Q: The target is a DUF2470 domain-containing protein from an unclassified Deinococcus, possibly just one domain of it, and the binder is a nanobody.

Target sequence: MTTLPHLSAEEAAAIIDHVNEDHPAELLLLARAFTPAPTPDAAAVTALYPDGLDLQVTHAAGQDTYRVPFTTTDVPPKGRLRATVAAARAQLNEQP

Starting binder: QVQLVESGGGLVQAGGSLRLSCAASGRTFSLYSMGWFRQAQGKEREFVATILGVTNRLYYTNSVKGRFTISRDDATNTVYLQMNSLKPEDTAIYYCAASRRYIGPRRLRAENFDYWGQGTQVTVSS

A model of the two together, with the target as the first chain:
Amino acid sequence: MTTLPHLSAEEAAAIIDHVNEDHPAELLLLARAFTPAPTPDAAAVTALYPDGLDLQVTHAAGQDTYRVPFTTTDVPPKGRLRATVAAARAQLNEQP
Amino acid sequence: QVQLVESGGGLVQAGGSLRLSCAASGRTFSLYSMGWFRQAQGKEREFVATILGVTNRLYYTNSVKGRFTISRDDATNTVYLQMNSLKPEDTAIYYCAASRRYIGPRRLRAENFDYWGQGTQVTVSS
Repeated sequence: MTTLPHLSAEEAAAIIDHVNEDHPAELLLLARAFTPAPTPDAAAVTALYPDGLDLQVTHAAGQDTYRVPFTTTDVPPKGRLRATVAAARAQLNEQP
Repeated sequence: QVQLVESGGGLVQAGGSLRLSCAASGRTFSLYSMGWFRQAQGKEREFVATILGVTNRLYYTNSVKGRFTISRDDATNTVYLQMNSLKPEDTAIYYCAASRRYIGPRRLRAENFDYWGQGTQVTVSS
């Protein structure tokens, strides 16, 4: 079993800032697909782990935080997030 | 929606210190960054320091690094700017600002902030 690459605090923070600023629509997809939040209005990453992320979801009643696992860990963290967003899109497109 | 009220400005000798406060009230639970801008006479409003929303990471403009410290008291929804080793070039009106959107470090510009206080004057004499 290979050890997941270590991610420095600075590297994690840069990824978090980038996705929160530039990819809010994709994060909202994660909230819709992979969290029980009712009718999410917005979502942001609060923490990044080797196998997932914490997602703060804003909805009409307030905010809650959920752990969202990555669909793969075989690539660097940006690829893990990208794959997870792709899975969210696929799941939402399959819903009636 | 959100109201911001600054306090703590004044006149101080070079090398001295001041602590600015910004109390936020209203609908403050949305995702946003809070921070400080300043405007010297005849100049554009410039970024000073911020606590980025959601992640609570701190950023400073280069000229204040090591001298100014931003902090937040979550219980009172108040942001502070501790200003040490003040220089005459720090003289400005200091404004508290907040945004309803996440603003990353490359977009820390006045046009991206939604809420503003009325400002507090800081004057540093030599």

How does this design sit?

A: All structures and outcomes here are model predictions, not experimental results. Numbering is sequential along each chain, with no antibody scheme.

The binder meets an acidic helical face of the target. From CDR2, Arg57 forms a salt bridge with target Asp17, and Tyr59 hydrogen-bonds to it. From CDR3, Tyr102 and Pro105 also meet Asp17, while Gly104 and Arg107 engage target Glu21. On the target's neighboring strands, binder Val54 rests on Ala44 and Thr46, and Phe29 reaches Gln63. Each trial is compared with the reference, the best design so far.

Q: Binder Leu52, in CDR2, only grazes target Asp17. Does L52S reduce predicted affinity?

A: No, it stays about the same, and the reference is unchanged. Ser52 has no steady contact. Elsewhere, binder Ser30, Leu31 and Arg57 gain contacts with target Gln63, Thr58 and Asp17 respectively, while Arg107 loses its salt bridge to Glu21. The leucine seems to contribute little.

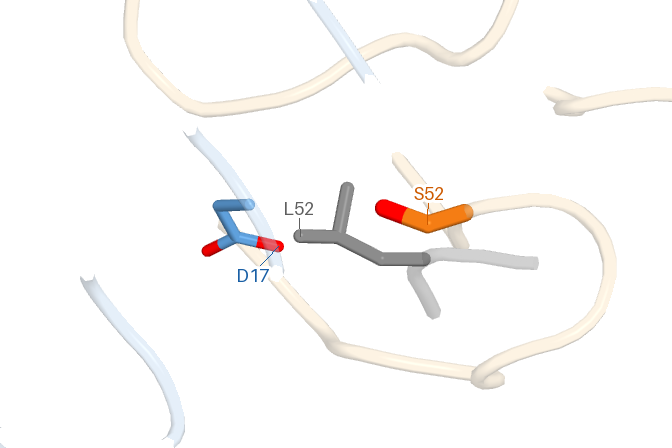
L52S near target Asp17, with the old side chain gray, the new one orange and target residues blue. In every panel, a dashed line is a polar contact in that particular model; the text follows the consensus of the predictions, so the two can differ.

Q: Binder Phe29, in CDR1, hydrogen-bonds to target Gln63 through its backbone. How would binding shift with F29L?

A: It would probably strengthen, and this variant becomes the reference. Leu29 only brushes Gln63, so the contacts don't explain the gain.

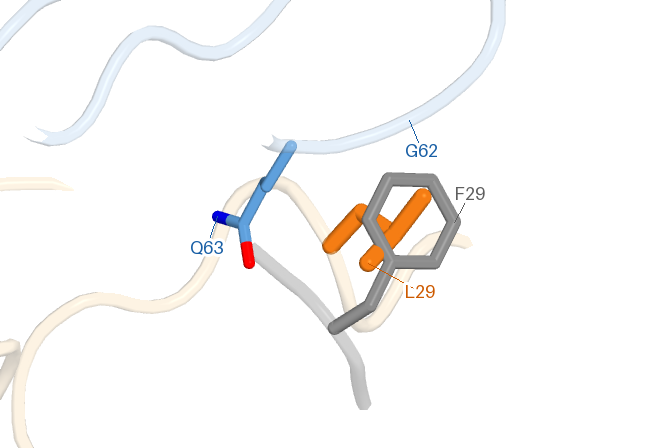
F29L with target Gly62 and Gln63.

Q: Besides its salt bridge to Asp17, binder Arg57 lies against target Ala13. Is the R57L variant predicted to bind more tightly than the reference?

A: No, far more weakly, and its placement on the target is uncertain. Leucine keeps some greasy bulk but cannot pair with a carboxylate, which suggests that the charge matters.

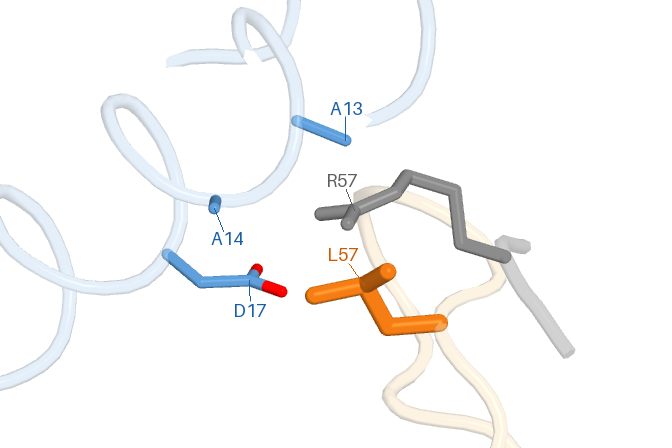
R57L with target Ala13, Ala14 and Asp17.

Q: Binder Thr55, in CDR2, lightly touches target Ile16, Asn20, Val45 and Thr46. Is T55Q predicted to be better, worse or a tie?

A: Worse, with no reliable binding arrangement. Threonine sits where the target's helix and strand meet, and the longer glutamine may not fit there.

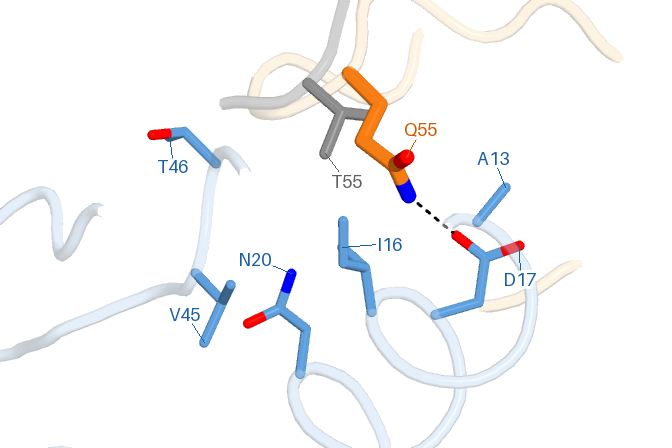
T55Q with target Ala13, Ile16, Asp17, Asn20, Val45 and Thr46.

Q: In the reference, binder Tyr102 hydrogen-bonds to target Asp17 and lies across Asp17, Asn20 and Glu21. Does Y102S leave predicted binding intact?

A: No, it impairs it severely, and the complex becomes uncertain. Serine keeps a hydroxyl, but it probably lacks the reach for Asp17 and has no ring to cover the helix.

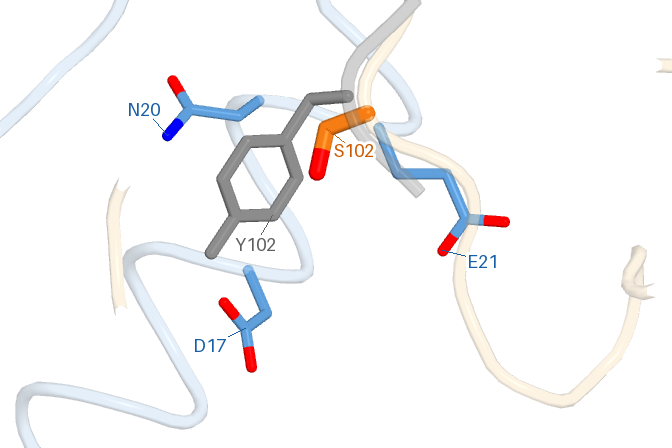
Y102S with target Asp17, Asn20 and Glu21.

Q: Y102K/G104K replaces that same tyrosine along with binder Gly104, whose backbone hydrogen-bonds to target Glu21. Does the pair reduce predicted affinity?

A: Yes, sharply, and no dependable pose emerges. Lysines might seem suited to an acidic helix, but their charge apparently cannot make up for the lost ring and the added bulk at 104. This trial cannot divide the blame between them.

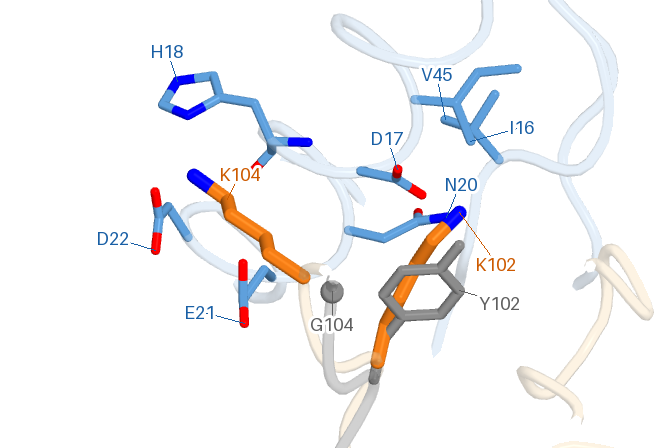
Y102K/G104K laid onto the reference pose, with target residues including Asp17, Asn20, Glu21 and Asp22.

Q: Binder Ile103, in CDR3, just skims target Glu21. How would binding shift with I103M?

A: It would likely weaken. Met103 skims Glu21 too, but neighboring Tyr102 no longer packs against that residue. The branched isoleucine may help hold the loop in shape.

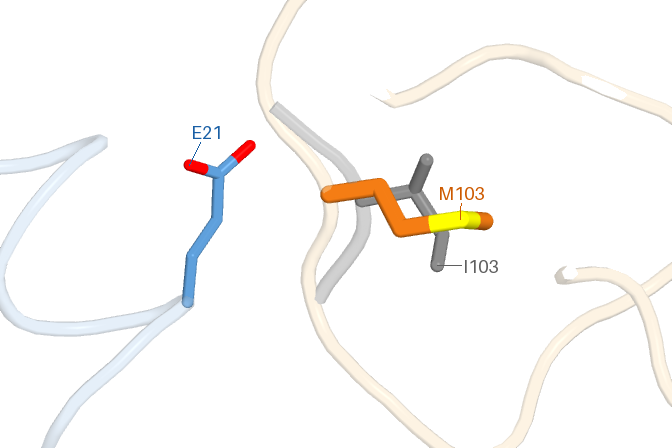
I103M with target Glu21.

Q: G104K alone changes the glycine bonded to target Glu21 and keeps Tyr102. Is it expected to bind more tightly than the reference?

A: No, more weakly, and its position is unresolved. Even with acidic residues nearby, a side chain here may crowd the helix or disturb a backbone shape that glycine adopts easily.

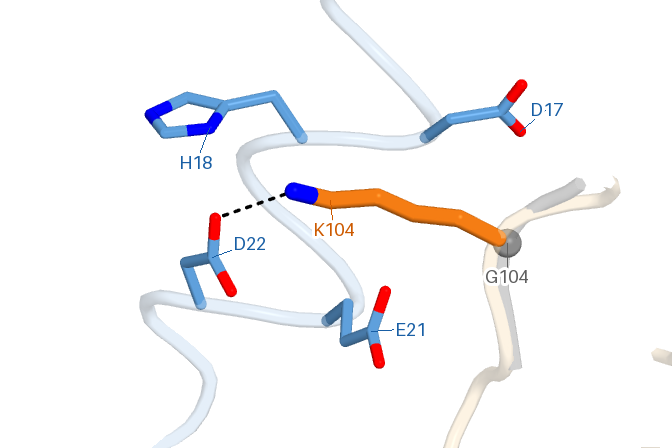
G104K with target Asp17, His18, Glu21 and Asp22.

Q: Y102R puts arginine in place of the tyrosine spanning target Asp17, Asn20 and Glu21. Better, worse or a tie in the predictions?

A: Far worse, with no trustworthy placement. Arginine is long and can donate hydrogen bonds, so the site probably depends on the shape of the rigid aromatic ring as well.

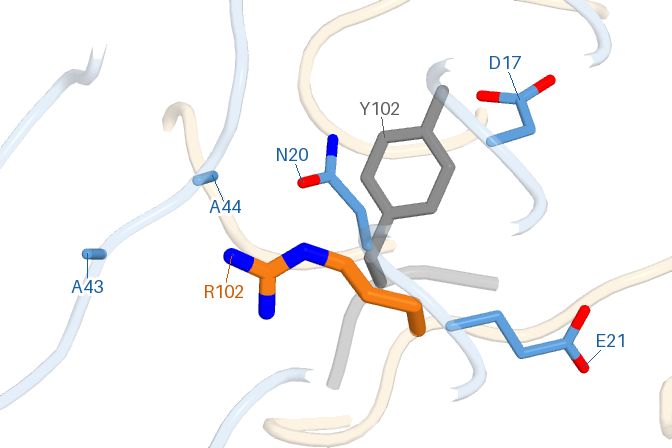
Y102R with target Asp17, Asn20, Glu21, Ala43 and Ala44.

Q: G104N puts a small, neutral side chain where the binder's backbone meets target Glu21. Does it leave predicted binding intact?

A: No, it impairs it badly, and the model cannot settle on a pose. Asparagine tolerates many of glycine's unusual backbone angles, so lack of room may be part of the problem.

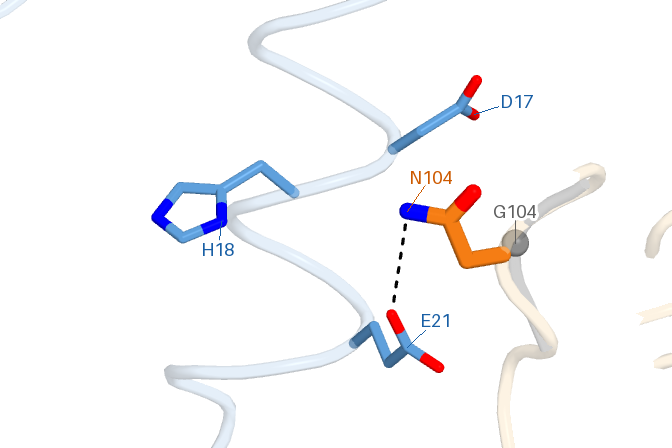
G104N with target Asp17, His18 and Glu21.

Q: Binder Arg107 rests on target Glu21 and forms salt bridges with it and Asp22. Does R107E reduce predicted affinity?

A: Yes, greatly, leaving the binding mode in doubt. Glutamate would face two target carboxylates, likely turning attraction into repulsion.

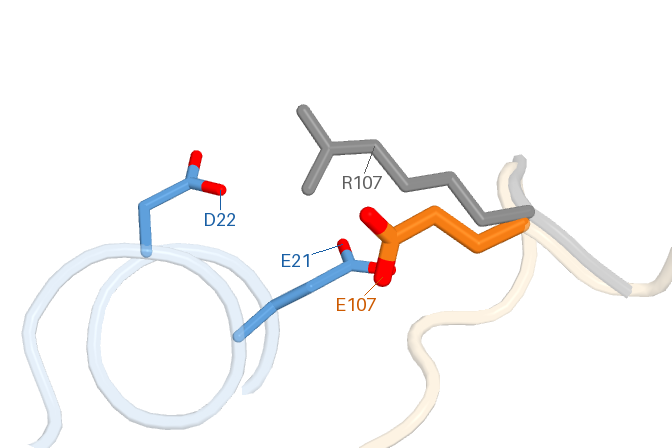
R107E laid onto the reference pose, with target Glu21 and Asp22.

Q: L58T/R107N changes that same salt-bridging arginine together with binder Leu58, a CDR2 residue with no steady target contact. How would binding shift?

A: It would probably strengthen, and both mutations enter the reference. Asn107 hydrogen-bonds to Glu21, while Thr58 stays out of steady contact. Binder Thr55 now packs against target Ile16 and hydrogen-bonds to Asp17, and Val54 loses its contact with Ala44.

Neither mutation can be credited alone. Still, the salt bridges at 107 appear dispensable, which suggests that glutamate's trouble there is its negative charge.

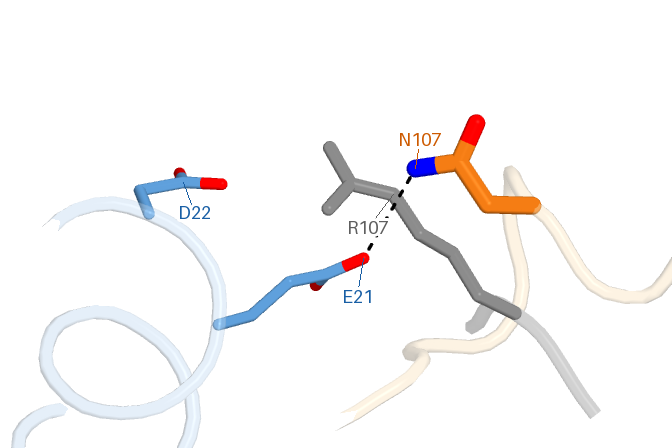
R107N with target Glu21 and Asp22.

Q: In this new reference, Gly104 still offers its backbone to target Glu21. Is G104D predicted to bind more tightly?

A: No, much more weakly, and without a convincing pose. Aspartate adds both bulk and a negative charge beside Glu21, and either could disrupt the close approach.

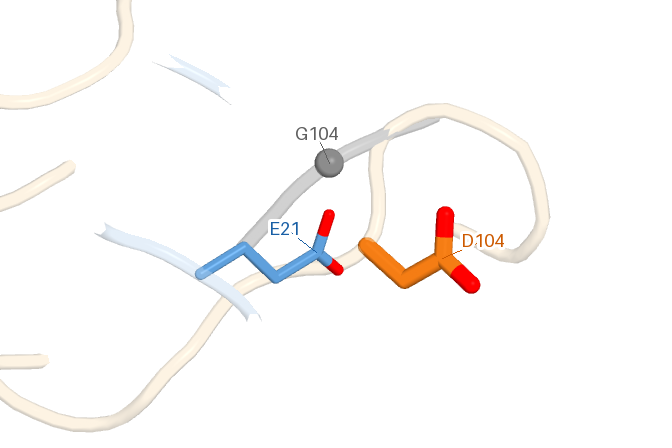
G104D laid onto the reference pose, with target Glu21.

Q: Binder Gly53, in CDR2, makes no lasting contact with the target. Is G53T predicted to be better, worse or a tie?

A: Better, and it is carried into the reference. Thr53 has no steady contact either, but binder Val54 regains target Ala44 and Arg57 packs against Asp17, while Thr55 gives up its contacts with Ile16 and Asp17. The effect looks indirect: threonine may restrict the loop to a shape that seats those neighbors well.

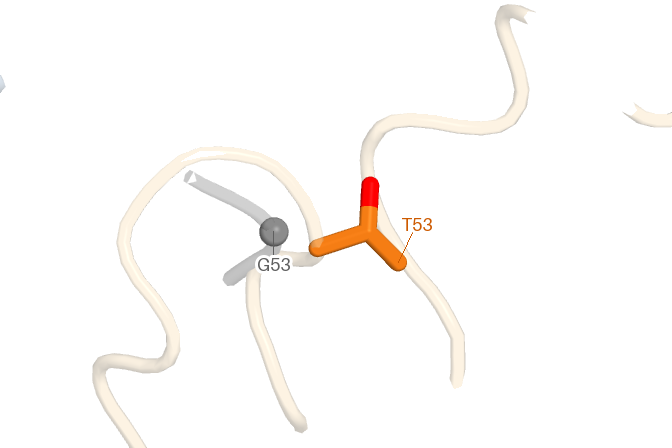
G53T, with no target residue close enough to be drawn.

Q: With Thr53 in place, G104D again replaces the glycine bonded to target Glu21. Does it leave predicted binding intact?

A: No, binding suffers heavily and the pose is again uncertain. The CDR2 change apparently does nothing to ease the crowding or repulsion at CDR3.

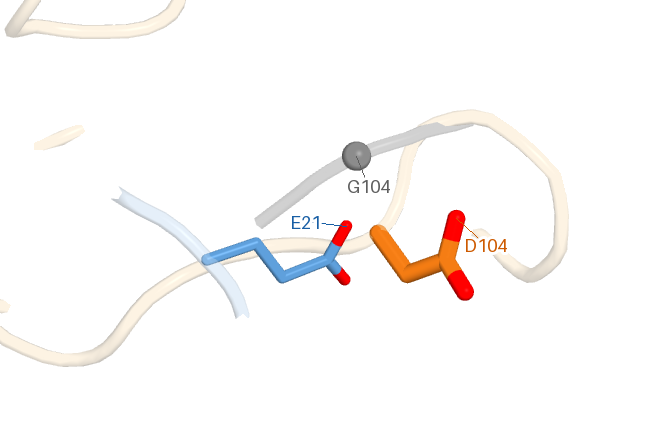
G104D laid onto the pose of the Thr53 reference, with target Glu21.

Q: Y102L/I103A replaces the tyrosine covering target Asp17, Asn20 and Glu21, and the isoleucine grazing Glu21. Does it reduce predicted affinity?

A: Yes, by a wide margin, with no credible placement. Leucine lacks both the flat ring and the hydroxyl, and alanine may loosen the loop, though their separate effects are unknown.

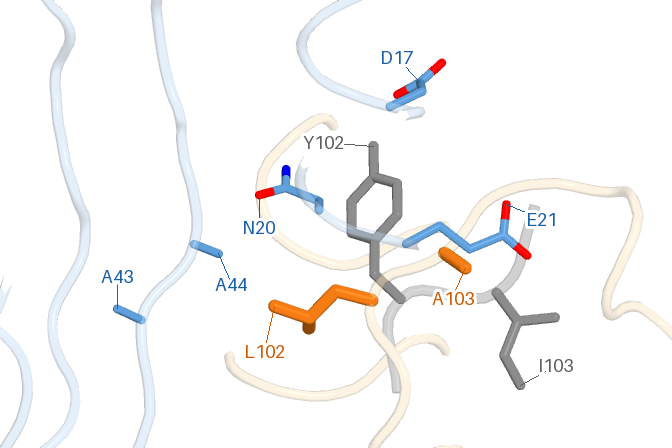
Y102L/I103A laid onto the reference pose, with target Asp17, Asn20, Glu21, Ala43 and Ala44.

Q: Which design is best overall?

A: The one carrying F29L/G53T/L58T/R107N. It is predicted to bind far better than the start, with a confidently modelled interface.

Final binder: QVQLVESGGGLVQAGGSLRLSCAASGRTLSLYSMGWFRQAQGKEREFVATILTVTNRTYYTNSVKGRFTISRDDATNTVYLQMNSLKPEDTAIYYCAASRRYIGPRNLRAENFDYWGQGTQVTVSS

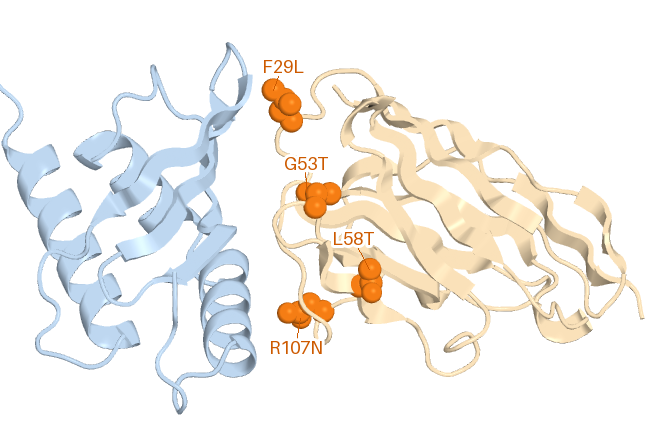
The final complex, with the target pale blue, the binder pale orange and side chains that differ from the start as orange spheres.

Q: What does this target want from a binder?

A: The predictions favor a close fit to the helix around target Asp17, Asn20 and Glu21. On the binder, that means positively charged Arg57 paired with Asp17, and Tyr102 supplying both a ring and a hydrogen bond. It also means glycine at 104, with its backbone bonded to Glu21, and a hydrogen-bond donor at 107, where neutral asparagine serves alongside Thr58.

The target's strands provide a second, largely packing surface. In the final model, binder Val54 covers Ala44 and Thr46, Tyr32 lies on Ala44 and bonds to the Ala43 backbone, Ser30 meets Thr58, and Leu29 rests on Gly62 and Gln63. Threonine at binder position 53 seems to help indirectly.

The predictions disfavor replacing Arg57 with a hydrophobic residue, removing the ring at 102, adding a side chain at 104, placing acidic residues opposite Glu21 and Asp22, and swapping the branched Thr55 or Ile103 for longer side chains. Although the helix is acidic, extra positive charge appears to be no substitute for fit.